# A nanobody against a fervidolysin-like prodomain, mutation by mutation

Let's begin with a phenylalanine. It sits on a strand of our target, offering its aromatic ring to a binder, with a leucine, an isoleucine and a methionine for greasy company and charged residues around them. The target is a fervidolysin-like N-terminal prodomain domain-containing protein from unclassified Zetaproteobacteria, possibly just one domain of it.

Here is the target: MLSAGTSGKQFEANQLLVQFSADIPATKARAAIIAQGGRVVREIKAMQVYHVLLPVGNSLMDELERYRRIRGVIFAEASYRRPVRNSNVRE

And here is our starting nanobody: DVQLVESGGGLVQPGGSLRLSCAASESISSRSPMAWYRQGPGEQRELVAVIIGGGSTYYADSVKGRFTISRDNAKNMVYLLMSNLRPEDTAVYYCNRLFGGPWGQGTQVTVSS

Every structure and effect you will hear about comes from a prediction model, and real binding may differ. Numbering runs sequentially along each chain, with no antibody scheme.

That phenylalanine is the target's F75. Initially the nanobody's CDR1 rests on it and on L17 and E77, CDR2 reaches Q19, M47 and F75, and CDR3 lies across L17, R42, I44, H51 and Y80. Each candidate mutates the best nanobody so far, which I call the template, and is compared with it.

## L to M at position 98

L98, in CDR3, rests against the target's L17 and I44. Changing it to methionine renders the binder far less potent in the prediction, so we keep the template. The model can no longer place the nanobody reliably. Methionine is hydrophobic too, so leucine's branched, less flexible shape may be what matters.

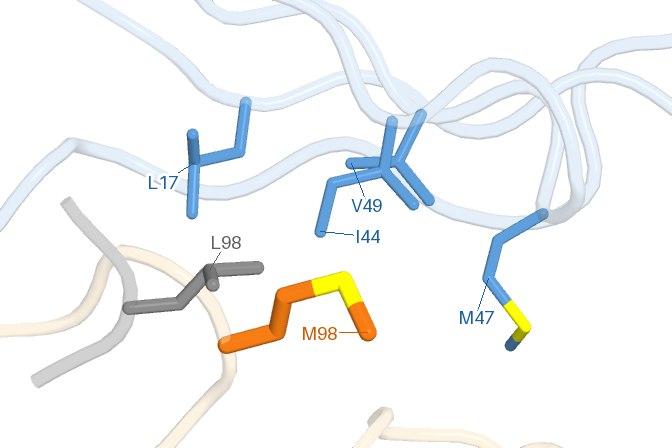
L to M at position 98 near the target's L17 and I44, with the old side chain gray, the new one orange and target residues blue. In every panel, a dashed line is a polar contact in that particular model; the text goes by what most predictions agree on, which may be fewer bonds.

## Y to T at position 58, F to P at 99, G to Y at 101

In CDR2, Y58 hydrogen-bonds to the target's Q19 and leans on M47. In CDR3, F99 meets the target's L17, R42, I44 and H51, while G101 grazes Y80. On the matter of these mutations, predicted binding suffers badly, and the template stays. No dependable pose emerges. Removing two contacting rings could explain it, as could proline's constraint on the loop.

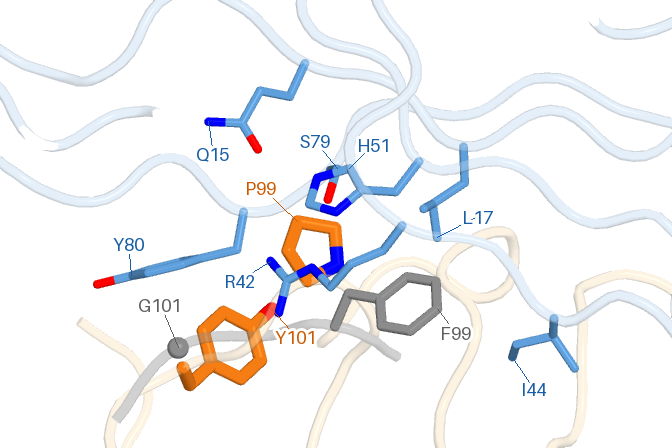
F to P at position 99 and G to Y at 101, overlaid on the earlier pose, near the target's L17, H51 and Y80.

## F to S at position 99, G to L at 100, G to L at 101

Now F99 changes along with two glycines that brush the target's Y80. This is a large predicted loss for binding, and we discard it. The docking becomes uncertain. Serine offers little to a hydrophobic surface, and the leucines may restrict a loop that relies on glycine's freedom.

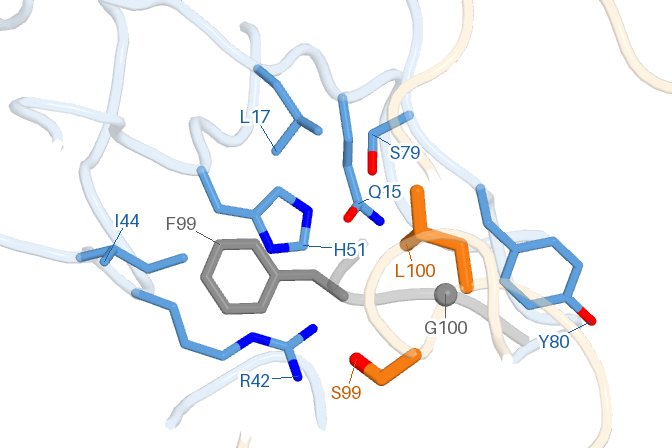
F to S at position 99 and G to L at 100, overlaid on the earlier pose, by the target's L17, I44 and Y80.

## F to L at position 99

Here F99 alone changes, at its seat among the target's L17, R42, I44 and H51. Following this mutation, the binder is expected to bind much more weakly, so phenylalanine stays. The model finds no convincing placement. Hydrophobicity alone seems insufficient here, perhaps because a broad, flat ring suits arginine and histidine neighbors better.

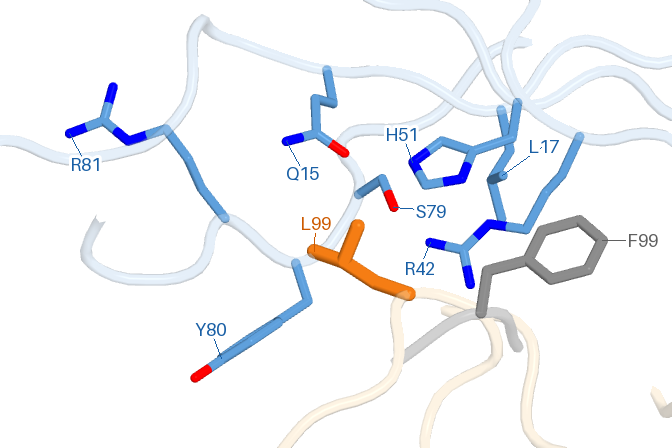
F to L at position 99, overlaid on the earlier pose, with the target's L17, R42 and H51.

## Y to G at position 58, R to Y at 97, F to L at 99

We combine leucine at 99 with changes to Y58, partner of the target's Q19 and M47, and R97, which skims Y80. The prediction: likely a poorer binder than the template, which we retain. Again the pose is unresolved. The leucine may be enough to explain that, so we learn little about its companions.

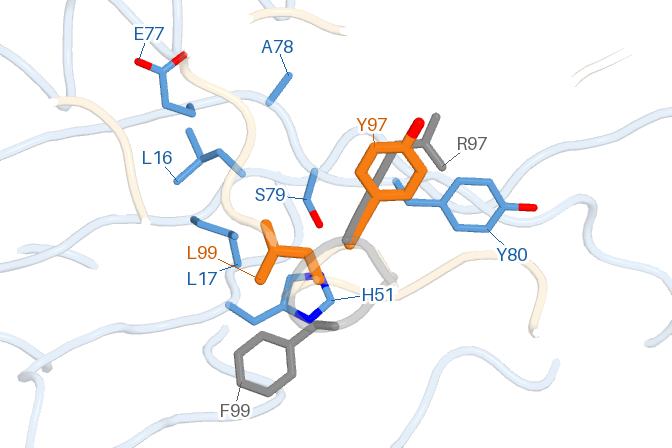
F to L at position 99 and R to Y at 97, overlaid on the earlier pose, near the target's L17, E77 and Y80.

## R to N at position 31, F to Y at 99, G to F at 101

R31, in CDR1, forms a salt bridge with the target's E77. F99 holds its usual patch, and G101 just reaches the target's Y80. These mutations render the binder neither more nor less potent in the model, and the template stands.

N31 still touches the target's E77 but has no charge to pair with it. Y99 keeps L17, R42 and H51 and loses I44, while F101 spreads onto the target's Y80, R82 and P83. Gains and losses may simply cancel.

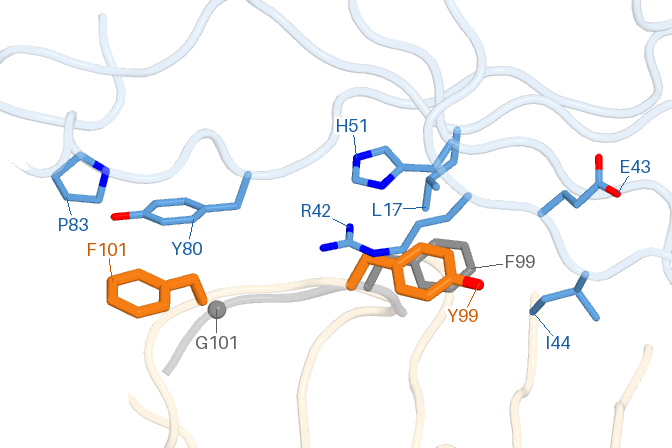
F to Y at position 99 and G to F at 101, with the target's L17, R42, H51, Y80 and P83.

## I to V at position 52

I52, in CDR2, lies against the target's F75. On the matter of shortening it to valine, predicted binding improves, and this becomes our template. V52 touches the same ring, so the contacts don't explain the gain. Perhaps one carbon fewer allows a more comfortable fit.

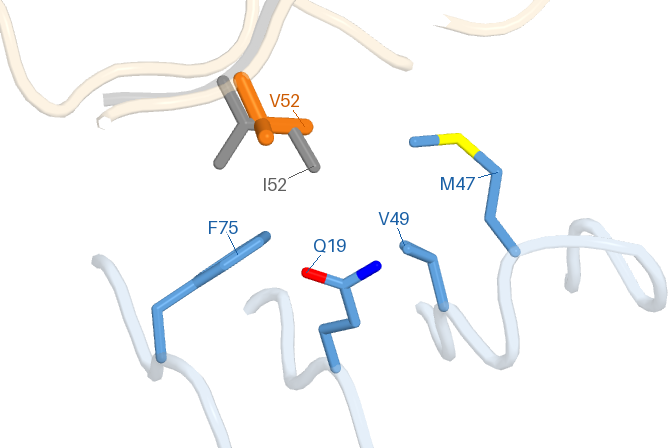
I to V at position 52, with the target's Q19, M47, V49 and F75.

## S to P at position 32

S32, in CDR1, makes no lasting contact with the target. Proline here is a large loss for predicted binding, and serine stays. The model cannot settle on a pose. Directly before P33, a second proline may force an awkward loop shape.

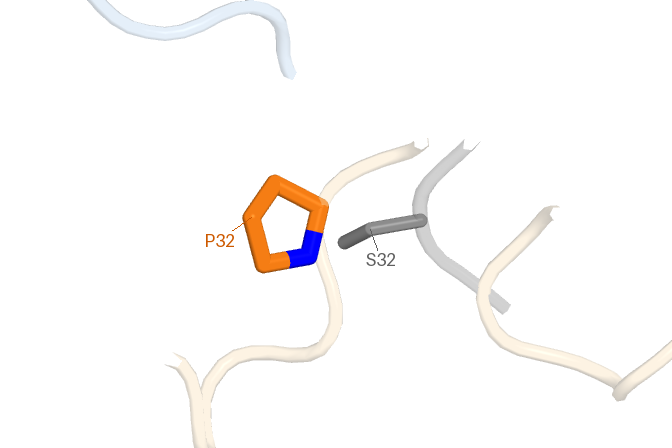
S to P at position 32, with no target residue near enough to draw.

## S to P at position 32, P to F at 33, G to E at 101

The same change at 32 now comes with mutations of P33, which rests on the target's L17 and F75, and G101, which grazes Y80. Following these, the binder is predicted to bind more strongly, and all three enter the template.

The pose shifts. P32 meets the target's F75 and E77. F33 stretches across L17, Q19, V49, F75 and E77, and its backbone hydrogen-bonds to E77. The binder's R31 slips back from that glutamate, and E101 finds no steady partner. The broad ring is a plausible contributor, though nothing isolates it. Notice that proline at 32 fares differently in different company.

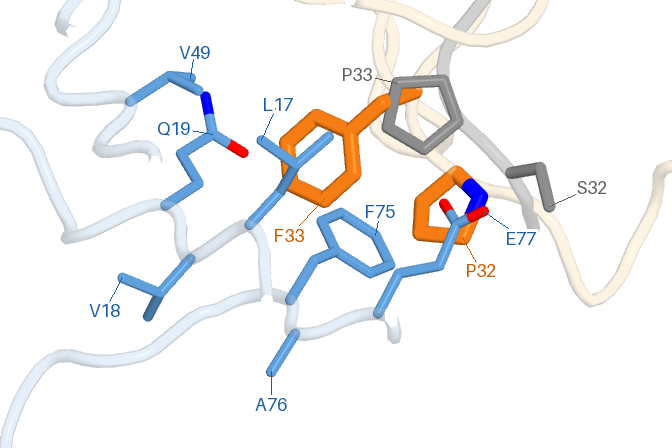
P to F at position 33 and S to P at 32, with the target's L17, Q19, V49, F75 and E77.

## S to K at position 56, T to D at 57, F to Y at 99

In CDR2, S56 brushes the target's Q19 and M47, and T57 brushes M47. F99 now touches the target's L17, R42 and H51. The model's verdict is that this likely binds less well than the template, so we pass.

K56 only skims the target's M47, D57 loses touch, and Y99 keeps phenylalanine's partners. Tyrosine appeared earlier in a neutral candidate, so the new charges may be responsible, though the contacts say little.

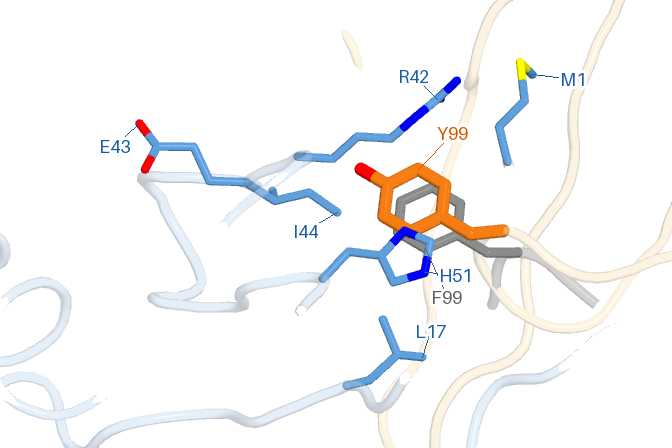
F to Y at position 99, with the target's L17, R42, I44 and H51.

## R to G at position 97

R97 has only a glancing contact with the target's Y80. Yet glycine renders the binder far less potent by prediction, and we keep arginine. No trustworthy pose remains. So slight a contact hardly explains this; R97 may instead support the shape of CDR3.

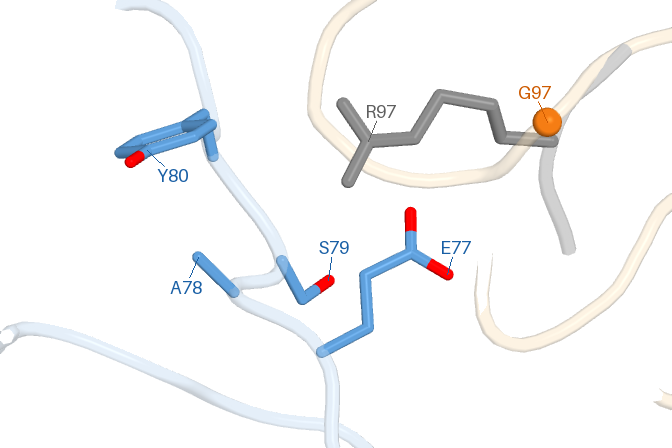
R to G at position 97, overlaid on the earlier pose, near the target's E77 and Y80.

## F to K at position 33, V to L at 52, F to E at 99

F33 spans the target's strands from L17 to E77, V52 now touches Q19, M47 and F75, and F99 sits by R42 and H51. On the matter of this trio, modelled binding suffers severely, and the template is unchanged. The placement is unreliable. Probably burying charges where two rings sat is too costly.

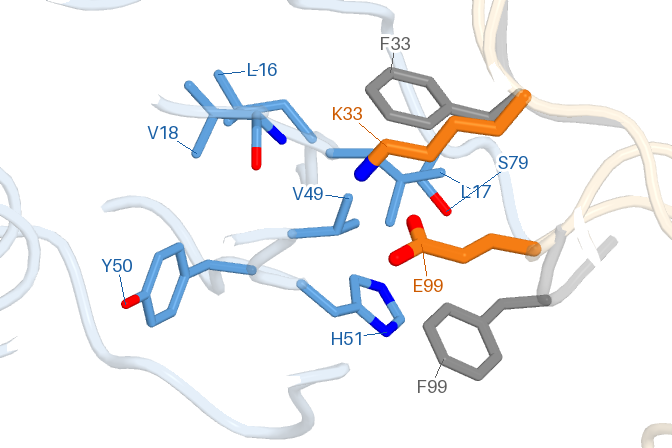
F to K at position 33 and F to E at 99, overlaid on the earlier pose, near the target's L17, V49 and H51.

## G to E at position 53, S to G at 56, F to V at 99

G53 grazes the target's F75, S56 grazes Q19 and M47, and F99 covers L17, R42 and H51. The combination is a heavy predicted loss for binding, and we drop it. The model is unsure of the docking. Valine, like leucine, probably cannot replace the ring at 99, though the CDR2 changes may contribute.

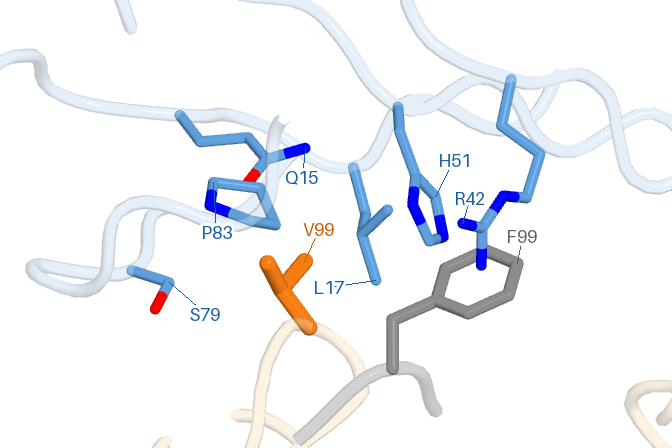
F to V at position 99, with the target's L17, R42 and H51.

## P to V at position 32, V to E at 50, G to S at 53

P32 lies on the target's F75 and E77, the binder's V50 on the target's M47, and G53 at the edge of F75. Following these mutations, binding is expected to be far weaker, so the template holds. There is no credible pose to inspect. A carboxylate against methionine is one suspect, and a loosened CDR1 another.

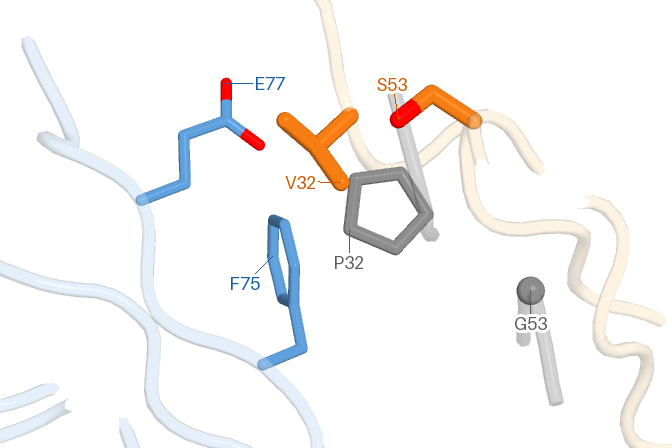
P to V at position 32 and G to S at 53, beside the target's F75 and E77.

## F to L at position 33, G to F at 53, T to L at 57

We change F33, with its wide footprint and backbone bond to the target's E77, plus G53 and T57, which skim the target's F75 and M47. The prediction: likely a much poorer binder than the template, which stays.

L33 retains only the target's L17 and F75, and the hydrogen bond is gone. P32 loses F75, and neither F53 nor L57 engages steadily. Leucine seems too small to do the ring's job.

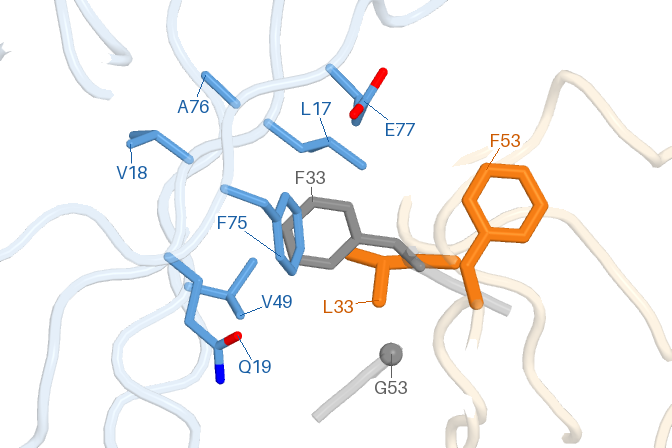
F to L at position 33 and G to F at 53, with the target's L17, Q19, F75 and E77.

## G to M at position 53, S to L at 56, F to D at 99

G53 and S56 lightly touch the target's F75 and its Q19 and M47, respectively, while F99 lies against L17, R42 and H51. These mutations render the binder much less potent in the model, and none is kept. The pose is undetermined. Aspartate might seem a match for the target's R42, but it probably cannot repay the lost packing.

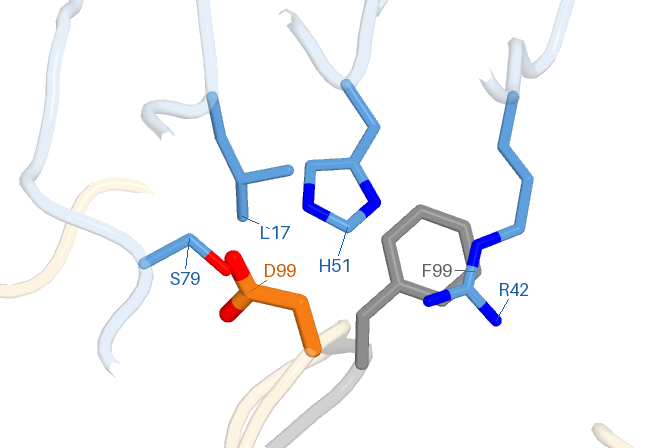
F to D at position 99, overlaid on the earlier pose, by the target's L17, R42 and H51.

## R to W at position 31, V to L at 52, S to H at 56

R31 now just reaches the target's E77, V52 nestles among Q19, M47 and F75, and S56 brushes Q19 and M47. Here predicted binding suffers greatly, and we keep the template. The model offers no firm placement. Every side chain grows, so crowding is plausible, and it would fit valine's advantage over isoleucine at 52.

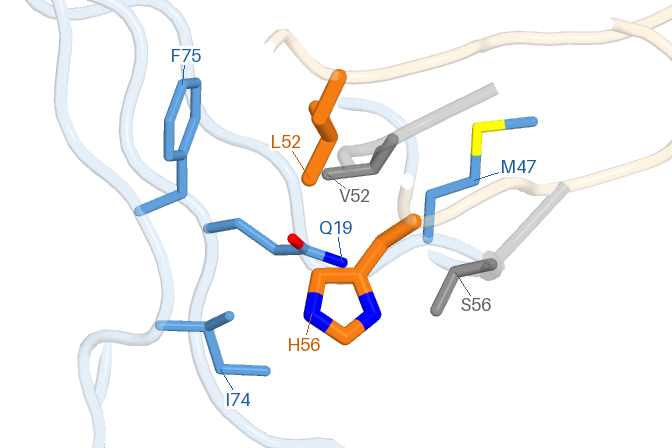
V to L at position 52 and S to H at 56, with the target's Q19, M47 and F75.

## F to Y at position 33, S to M at 56, Y to V at 58

F33 lies across the target's strands, S56 grazes Q19 and M47, and Y58 now covers the target's I44, A46 and M47. This set is a large computed loss for binding, and we leave it behind. The docking is again doubtful. The added hydroxyl may not fit at 33, or valine may cover too little at 58.

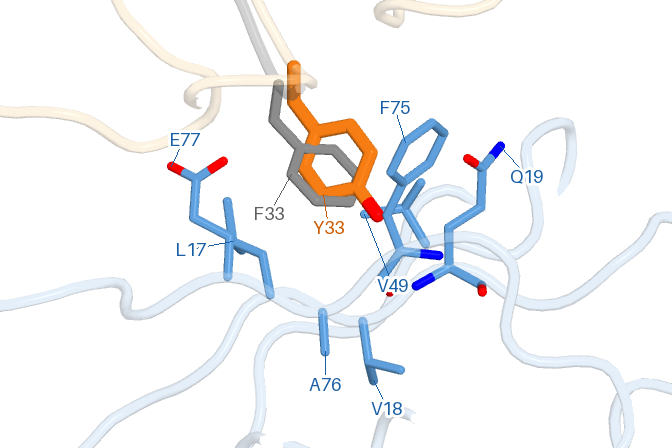
F to Y at position 33, with the target's L17, Q19, V49, F75 and E77.

## G to D at position 55, S to N at 56, F to W at 99

G55 has no stable target contact, S56 brushes the target's Q19 and M47, and F99 meets L17, R42 and H51. Following these mutations, the binder is predicted to bind more strongly, and we adopt all three.

W99 keeps those partners and adds the target's E43, I44 and V49. N56 settles onto M47, while D55 stays clear of the target. Elsewhere, R31 regains its salt bridge with the target's E77, and F33 reaches A76. The larger ring plausibly fills the site better, though it shares the credit with its companions.

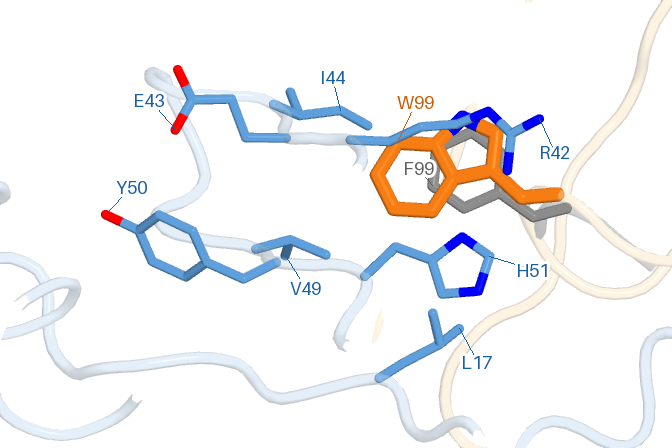
F to W at position 99, with the target's L17, R42, E43, I44, V49 and H51.

## What this target wants

That last candidate is our best overall, with a confidently modelled interface and far better predicted binding than the start. It carries P32, F33, V52, D55, N56, W99 and E101.

Here is its sequence: DVQLVESGGGLVQPGGSLRLSCAASESISSRPFMAWYRQGPGEQRELVAVIVGGDNTYYADSVKGRFTISRDNAKNMVYLLMSNLRPEDTAVYYCNRLWGEPWGQGTQVTVSS

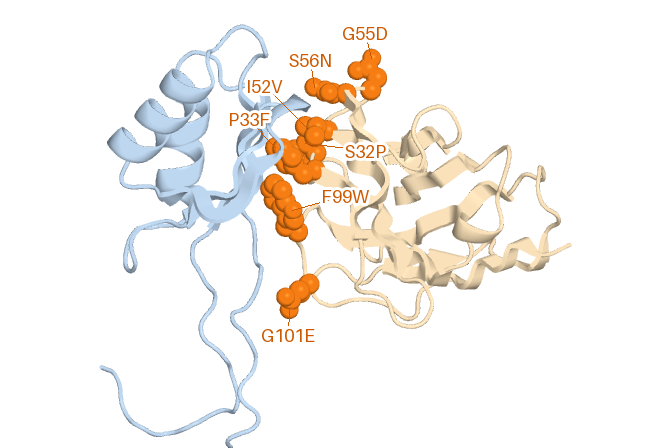
The whole final complex, with the target pale blue, the binder pale orange and side chains that differ from the start as orange spheres.

The predictions favor two aromatic anchors flanking the target's L17: phenylalanine at binder position 33, reaching toward F75 and bonding through its backbone to E77, and a large ring at 99, tryptophan in the best design, against R42, I44 and H51. Proline at 32 is favored only in the company it arrived with.

Around the target's M47, the model prefers compact valines at binder positions 50 and 52, with N56 and Y58 completing the cover. It favors keeping the binder's L98 against the target's I44, and R97 despite its slight contact. Charges fit at the rim, where the binder's R31 pairs with the target's E77 and its E101 ends up paired with R81.

As for what to avoid, the predictions disfavor aliphatic, small or charged replacements for either anchor. Larger residues at 52, or anything replacing glycine at 53, also look risky, although most of that evidence comes from combined mutations.